# Reading an antibody interface on RimM

The target is RimM, a ribosome maturation factor from the bacterium Candidatus Hepatoplasma crinochetorum; proteins of this family help assemble the small ribosomal subunit. The binder is an antibody Fv, made of a heavy chain variable domain (VH) and a light chain variable domain (VL). Every structure, contact and ranking here is computed, and no binding has been measured.

Target sequence: MMQKQLVKKQNSLIWLGTIVNTHGLKGELRILSNSDDLNKSFKKGTKIFLEKNNVPLIVKNYRLHKNFVLIFFENIDTFEEALKLKNKKIYKEANLNIDEEFYLKDLINATVINDDQKSIGIVIDLLHQIAYESIIVKLFLNEKIINIPLVDEFFVDFDSKKHLVYVKVSEEFINESINE

Starting Fv: VH: QVQLTESGPGLVAPSQSLSITCTVSGFSLTDFGVHWVRQPPGKGLEWLVVIYGYGDTAYNSALKSRLSISKDNSKSQVFLKMNSLQTDDTAMYYCARLVGDHYWGQGTTLTVSS VL: DIELTQSPATLSVTPGDSVSLSCRASQSVSFFLHWYQQKSHESPRLLIKYRYILASGIPSRFSGSGSGTDFTLSINSVETEDFGMYFCQQDGSDPRTFGGGTKLEIK

Here is the predicted structure of the unmutated complex.
């Protein structure tokens, strides 16, 4: 799956789990997490938000212990400070890393770059299909419309910072798509 | 920065021909189409013709018999010719790039009057 | 040719009012409908492309909606620089056509 759902109302916060207890006397916290990628969710420097308060905590380091993530946050250095966080739900910002995740709506108005590094068109809309998503592309050269499926055969990557969609499509694919 | 600039004769007598030039910069005519659009005084816009990157053209069918478009890619110029001018051809004539971000020239006024 | 009918022809408002401008196509143009602003003695300025996509540099008080044959340009809290002419344009069918325009003027 190449795209997480747009979270328009929640402003891009995703539930990661719950702080279930303290650990030791130096501010370490025991987290029960539902994340499938613990390193991406808890690596050093990651911003973690508490429920309702949206107060950012910065991950100092983490380690795994049985079914738990044991974590230190910056500026949480004592048992007393850690105890205040017990039973709080934690959240992360939606990941905008172009290597991992992006929102489908962010593809609109992106420039489409082919595997020969030529700019071929601009994304003007999305097409939601049962098995996959497609981008609707207006070609620069002839201003015709094609659909490009966002599947591994055709989709390479999205650079959200530069607003570029990288694809790999042949001239034959382009010509056939115009005729459809 | 993308720019388009029109130049033309300003005043032409009825039954004569219009020749106007669009000079572009900031992009290549082999990569993008250039359109001509006109606007009679106090009226709306009327699309006339396009020439695309490979030189393919499409014309407003109502005016096709009187219109001709060509280009010189090396000079970054697009040429519009319109024959058999009448007073109702009096308008502002624009060239434009109409894909991605849209860019319009400042326009050139044509008055058809005896 | 697809005829685009804009209404009203003139809309008089006070700055701060919110307004909606209508564009109706004689047959479906799907989502291939764009909105332009044109001030006196200026070239058209693209506001909205493909019914709802805000053009570069356009304030978020402008928005677009609709599909098929009925389209709306909305201006939330009109500012003094917004007065002028507004045109819709379709490129879903050749030839490309423009609406006759709506004049937005100060009341």

Residues are numbered sequentially along each chain shown. Each step asks what a mutation, or a pair made together, does to the reference, which is the best design so far. A change is carried forward only if it is predicted to improve on that reference.

## The site and the VH loops above it

The target's site is a sheet edge with a loop. Strand residues I108, N109, I122, I124, D125, I136 and I145 offer a mostly greasy surface. K138 and E143 add opposite charges on either side of the exposed loop F140, L141 and N142. In the starting model VH covers that loop, while VL lies mainly over the isoleucines and D125.

What happens if VH G33A and VH V99T are made together? G33, in CDR-H1, only grazes the target's F140 and E143. V99, in CDR-H3, packs against K138, F140 and E143. The pair is predicted to be deleterious, so the reference stays. A33 now rests against E143, and T99 keeps K138 and F140 while gaining a hydrogen bond to E143. That new bond does not rescue the pair; less nonpolar surface at position 99 may be part of the cost.

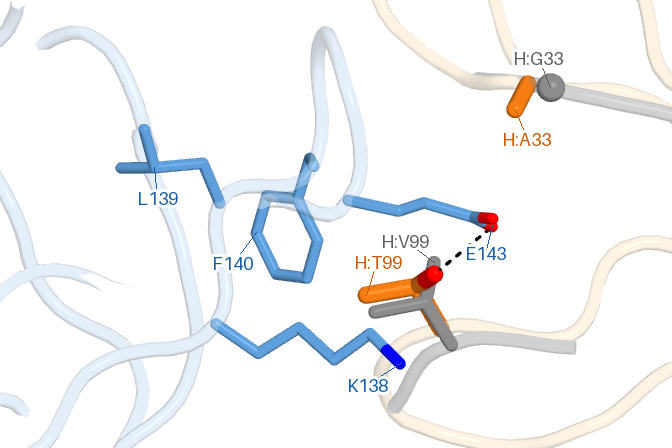
Gray is the old side chain, orange the new one and blue the target in this close-up of VH V99T and G33A near K138, L139, F140 and E143. The close-ups each come from a single predicted structure, whose polar contacts are dashed; a bond that most other predictions lack is treated as absent in the text.

Does VH H102Y matter, given that H102, also in CDR-H3, has no steady contact with the target? It is predicted to be neutral, and the reference is kept. Y102 makes no steady contact either, which fits the absence of any clear effect.

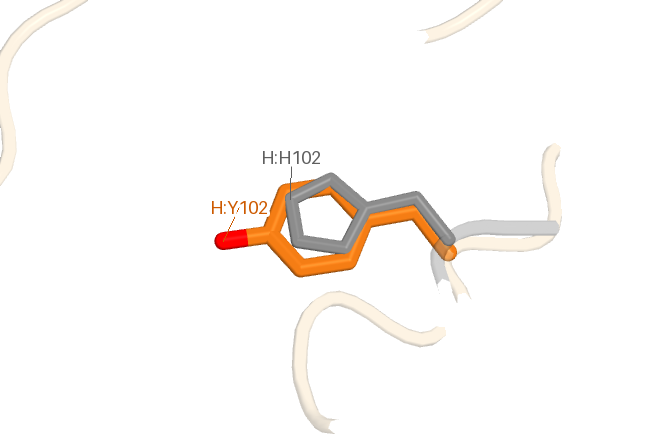
Close-up of VH H102Y, with no target residue near enough to be drawn.

Can two tryptophans fit, one at VH G100W and one at VL F32W? G100 lies in CDR-H3 and just reaches the target's I122; F32, in CDR-L1, packs on I145. The pair is predicted to be strongly damaging and is dropped. The model no longer places the binder reliably, so the new contacts cannot be read. Tryptophan is much bulkier than glycine and larger than phenylalanine, so crowding is a plausible cause, though the two changes cannot be separated.

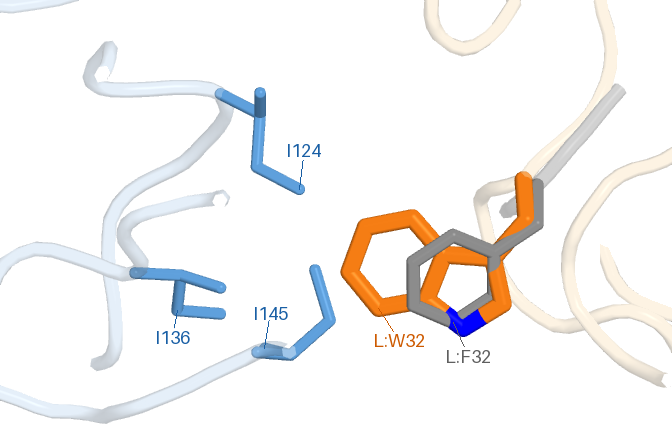
Close-up of VL F32W beside I124, I136 and I145 of the target.

## The edge of CDR-H2 and the charged centre

What do VH T57K and VL G92A do at two positions without steady target contacts? T57 is in CDR-H2 and G92 in CDR-L3. Together they are predicted to be beneficial, and both enter the reference. Neither K57 nor A92 gains a steady contact, so the interface does not explain the improvement, nor does it show which mutation matters more.

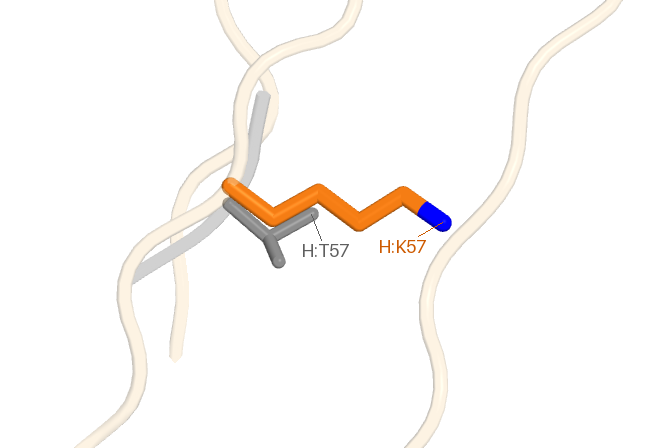
Close-up of VH T57K, with no target residue near enough to be drawn.

How does the new reference take VH G100L with VL R96F? G100 lightly touches I122 and F140. R96, in CDR-L3, forms a salt bridge with the target's E143, though it also sits near the like-charged K138. The outcome is predicted to be severely deleterious, and the reference stands. No dependable placement remains to inspect. Phenylalanine cannot replace arginine's charge opposite E143, a likely contributor, but leucine at 100 may share the blame.

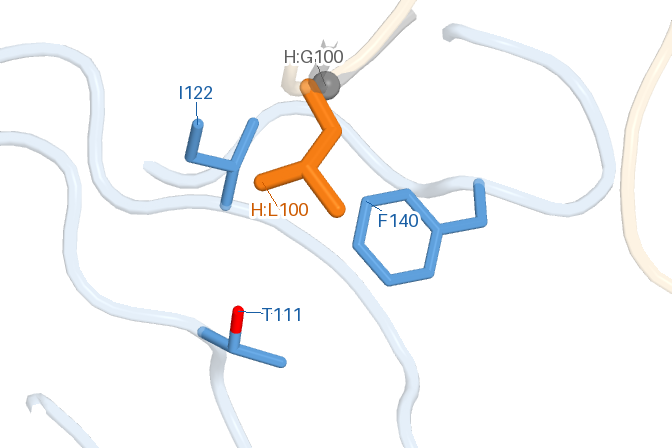
Close-up of VH G100L near T111, I122 and F140 of the target.

Would a ring with a hydroxyl do better, as in VL R96Y, when joined by VH G33A? The starting contacts are the same: R96 pairs with E143, and G33 skims F140 and E143. This pair, too, is predicted to be highly damaging, and it is not kept. The binding pose again becomes unreliable. Tyrosine is polar but carries no positive charge, so losing the salt bridge probably hurts; the share due to A33 is unknown.

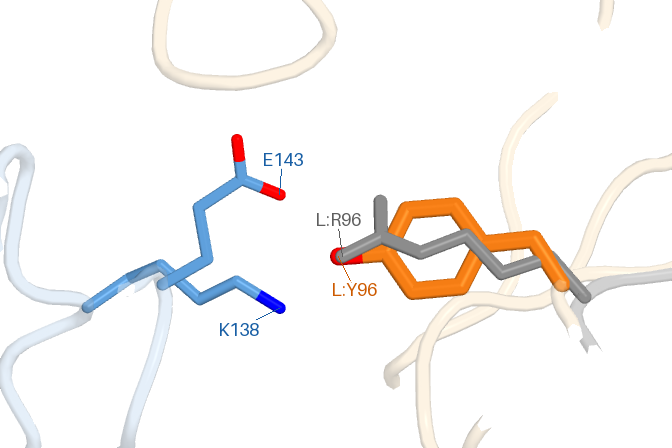
Close-up of VL R96Y, laid onto the earlier design's pose, near K138 and E143.

## Around the rim and back to the isoleucines

Is there anything to gain from VH A58V, in CDR-H2, where A58 has no steady target contact? The mutation is predicted to be tolerated, with no real gain or loss, so the reference is unchanged. V58 also stays out of steady contact, consistent with a position that has little direct say in binding.

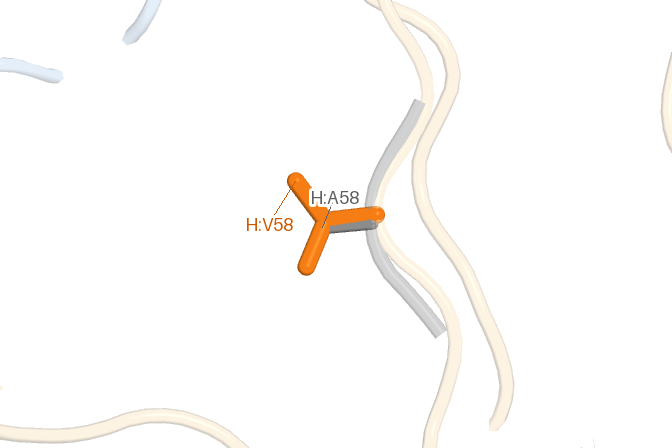
Close-up of VH A58V, with no target residue near enough to be drawn.

What if VH G100L is combined with VL Y50E? Y50, in CDR-L2, packs on the target's I124, while G100 brushes I122 and F140. The pair is predicted to be markedly deleterious and goes no further. The model offers no trustworthy new contacts. A charged glutamate is a poor match for greasy I124, which may contribute, but L100 was present in an earlier failed pair as well.

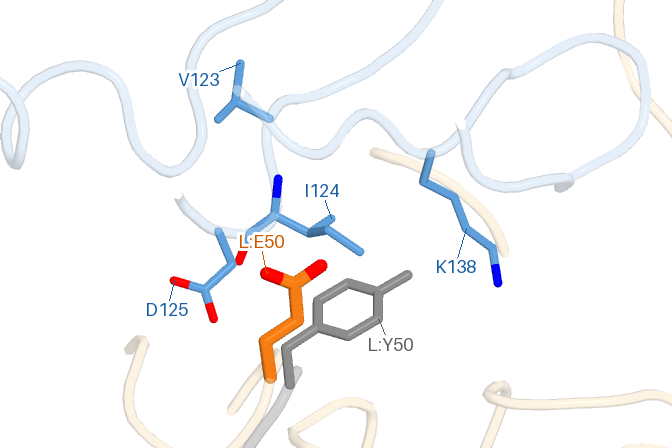
Close-up of VL Y50E, laid onto the earlier design's pose, near V123, I124, D125 and K138.

Can VH tolerate D31L and V99P at once? D31, in CDR-H1, lightly touches F140 and L141; V99 packs on K138, F140 and E143. The prediction is strongly damaging, and the reference holds. With the pose uncertain, the lost contacts cannot be traced. Proline restricts the backbone, which may disturb CDR-H3, but the effect of L31 is not isolated.

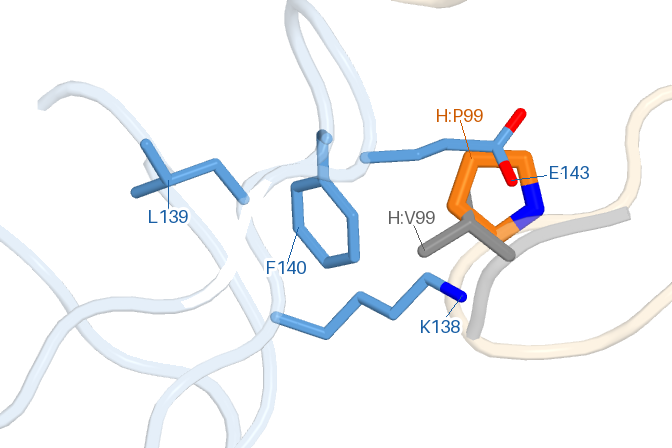
Close-up of VH V99P near K138, L139, F140 and E143 of the target.

What about a charge at VH V99K, together with a larger ring at VL Y50W? V99 touches K138, F140 and E143, and Y50 touches I124. This pair is predicted to be far more deleterious than neutral, and neither mutation is retained. Its placement on the target is not dependable. Lysine could pair with E143, but it also brings a like charge towards K138, a possible reason for the loss; W50 may matter too.

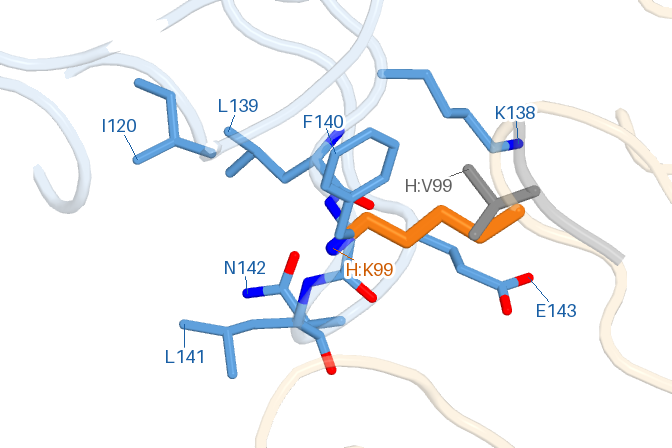
Close-up of VH V99K, laid onto the earlier design's pose, around K138, F140 and E143.

## The tip of CDR-H2 and the first VL loop

What do VH G55D and VH H102Y do together, when neither G55 nor H102 has a steady target contact? They are predicted to be advantageous, and both are carried forward. D55 and Y102 still make no steady contact, so the reason is not visible. H102Y alone was neutral on the starting design, which hints that G55D contributes more, although the reference has changed since then.

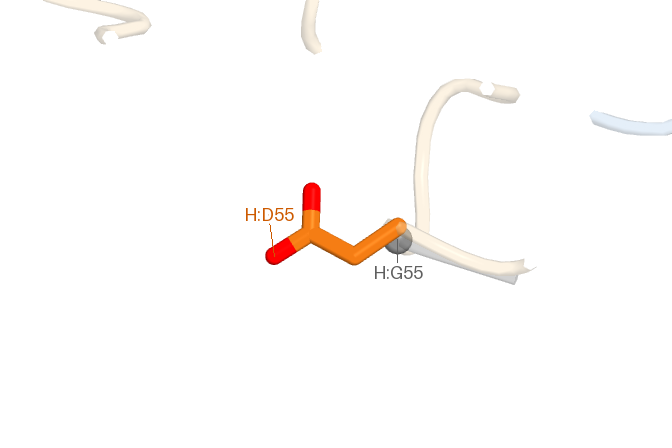
Close-up of VH G55D, with no target residue near enough to be drawn.

Can VL F31I replace an aromatic ring with a smaller greasy side chain, alongside VH G33A? F31, in CDR-L1, packs on I124, D125 and I136; G33 skims F140 and E143. The combination is predicted to be deleterious, and the reference remains. I31 keeps I124 and D125 but loses I136, while A33 settles on E143. The smaller reach of isoleucine may explain part of the loss, with A33 as the other suspect.

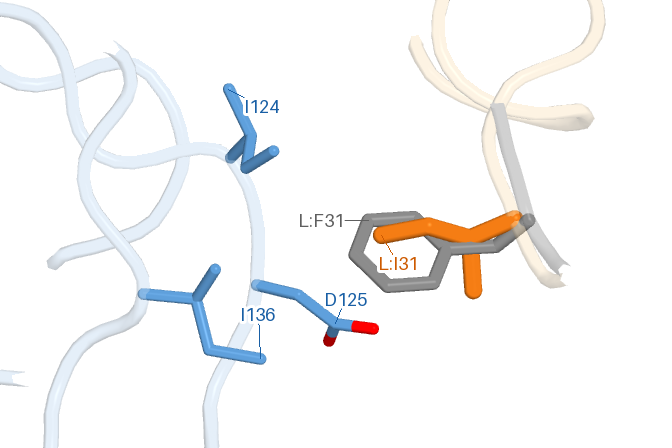
Close-up of VL F31I near I124, D125 and I136 of the target.

What does VH Y54D do at the tip of CDR-H2, where Y54 packs on the target's L141? Made alone, it is predicted to be beneficial and joins the reference. D54 still packs on L141, so an aromatic ring does not seem necessary here. The listed contact is unchanged and does not account for the gain.

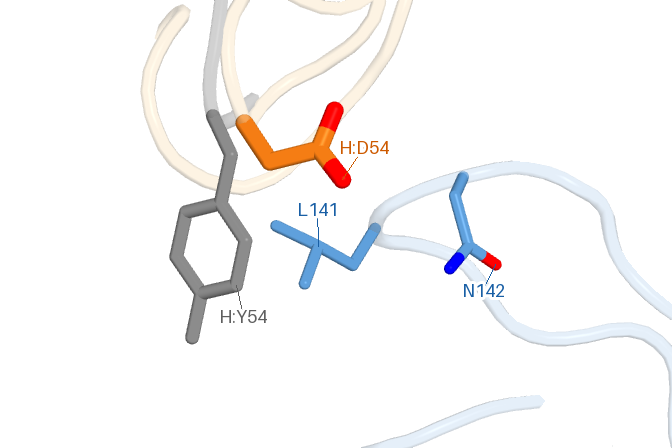
Close-up of VH Y54D near L141 and N142 of the target.

Can the two neighbouring rings of CDR-L1 change together, as VL F31W and VL F32I? In this reference F31 packs on I124 and D125, and F32 on I145. The pair is predicted to be neutral and is not adopted. W31 covers D125 and I136, while I32 only just reaches I145, and VL D91 now lies near the like-charged E143. Gains and losses may offset one another.

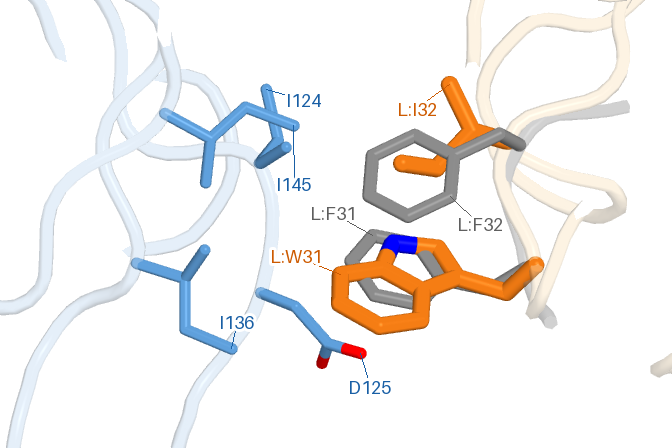
Close-up of VL F31W and F32I near I124, D125, I136 and I145.

## VH over the F140 to E143 segment

How do VH Y52L and VH G53V fare in CDR-H2? Y52 packs on N142 and E143, while G53 makes a backbone-to-backbone hydrogen bond with L141. The pair is predicted to be severely damaging and is rejected. Yet L52 still packs on N142 and E143, and V53 keeps its backbone bond and adds packing on L141. The contacts therefore do not explain so large a drop.

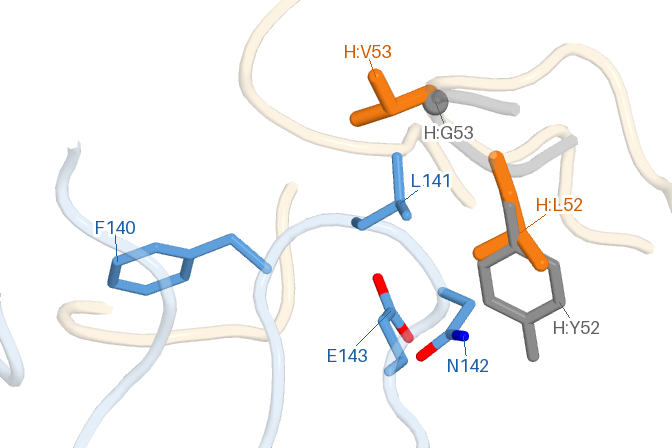
Close-up of VH Y52L and G53V near F140, L141, N142 and E143.

Will CDR-H1 accept greasier side chains at VH D31V and VH G33M? D31 lightly touches F140 and L141, and G33 lightly touches F140 and E143. The mutations are predicted to be strongly deleterious together, so the reference is unchanged. The new pose is too uncertain to interpret. Methionine is far larger than glycine, so crowding is a reasonable guess, but V31 cannot be excluded.

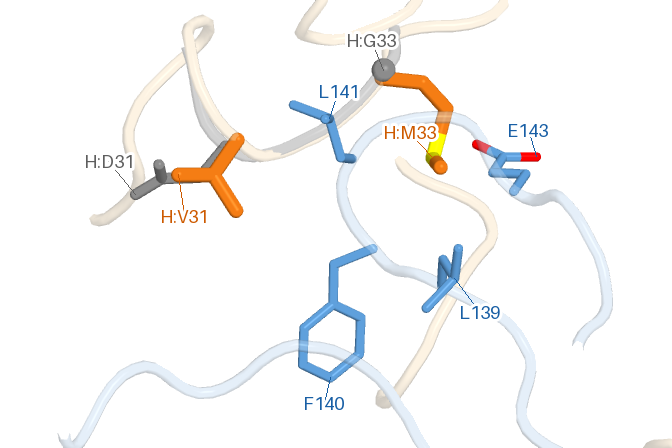
Close-up of VH D31V and G33M, laid onto the earlier design's pose, near L139, F140, L141 and E143.

## What this target wants from a binder

The final reference carries VH Y54D, G55D, T57K and H102Y with VL G92A. It is predicted to be far better than the starting Fv.

Final Fv: VH: QVQLTESGPGLVAPSQSLSITCTVSGFSLTDFGVHWVRQPPGKGLEWLVVIYGDDDKAYNSALKSRLSISKDNSKSQVFLKMNSLQTDDTAMYYCARLVGDYYWGQGTTLTVSS VL: DIELTQSPATLSVTPGDSVSLSCRASQSVSFFLHWYQQKSHESPRLLIKYRYILASGIPSRFSGSGSGTDFTLSINSVETEDFGMYFCQQDASDPRTFGGGTKLEIK

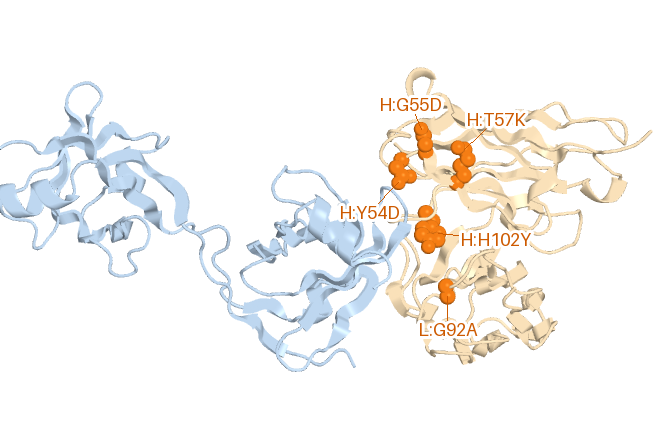
The whole final complex, with the target pale blue, the binder pale orange and the side chains that differ from the start shown as orange spheres.

The predictions favor keeping a small nonpolar side chain at VH 99, against K138, F140 and E143: threonine, proline and lysine all appear in losing pairs. They also favor glycine at VH 33 and 100, where every larger residue tried accompanies a loss, though never alone. Y52 and G53 are best left as a pair, for reasons the contacts do not reveal.

On VL, the predictions favor arginine at 96, positively charged opposite E143; both uncharged aromatic replacements come with large losses. Tyrosine at 50 suits I124 better than the glutamate or tryptophan pairs did. Positions 31 and 32 want greasy side chains over the isoleucines, with some freedom: tryptophan at 31 and isoleucine at 32 are tolerated together, while isoleucine at 31 and tryptophan at 32 each occur in losing pairs. The predicted contacts from VL K49 to N109 and from VL D91 to K138 were never tested by mutation, so keeping them is simply prudent.

The clearest room for improvement lies in CDR-H2. Aspartate at 54 is favored on its own evidence, while D55 and K57 are supported only within pairs. What to avoid, on these predictions, is bulk at the close-fitting glycines, loss of the charge opposite E143, and changes to the VH 99 side chain.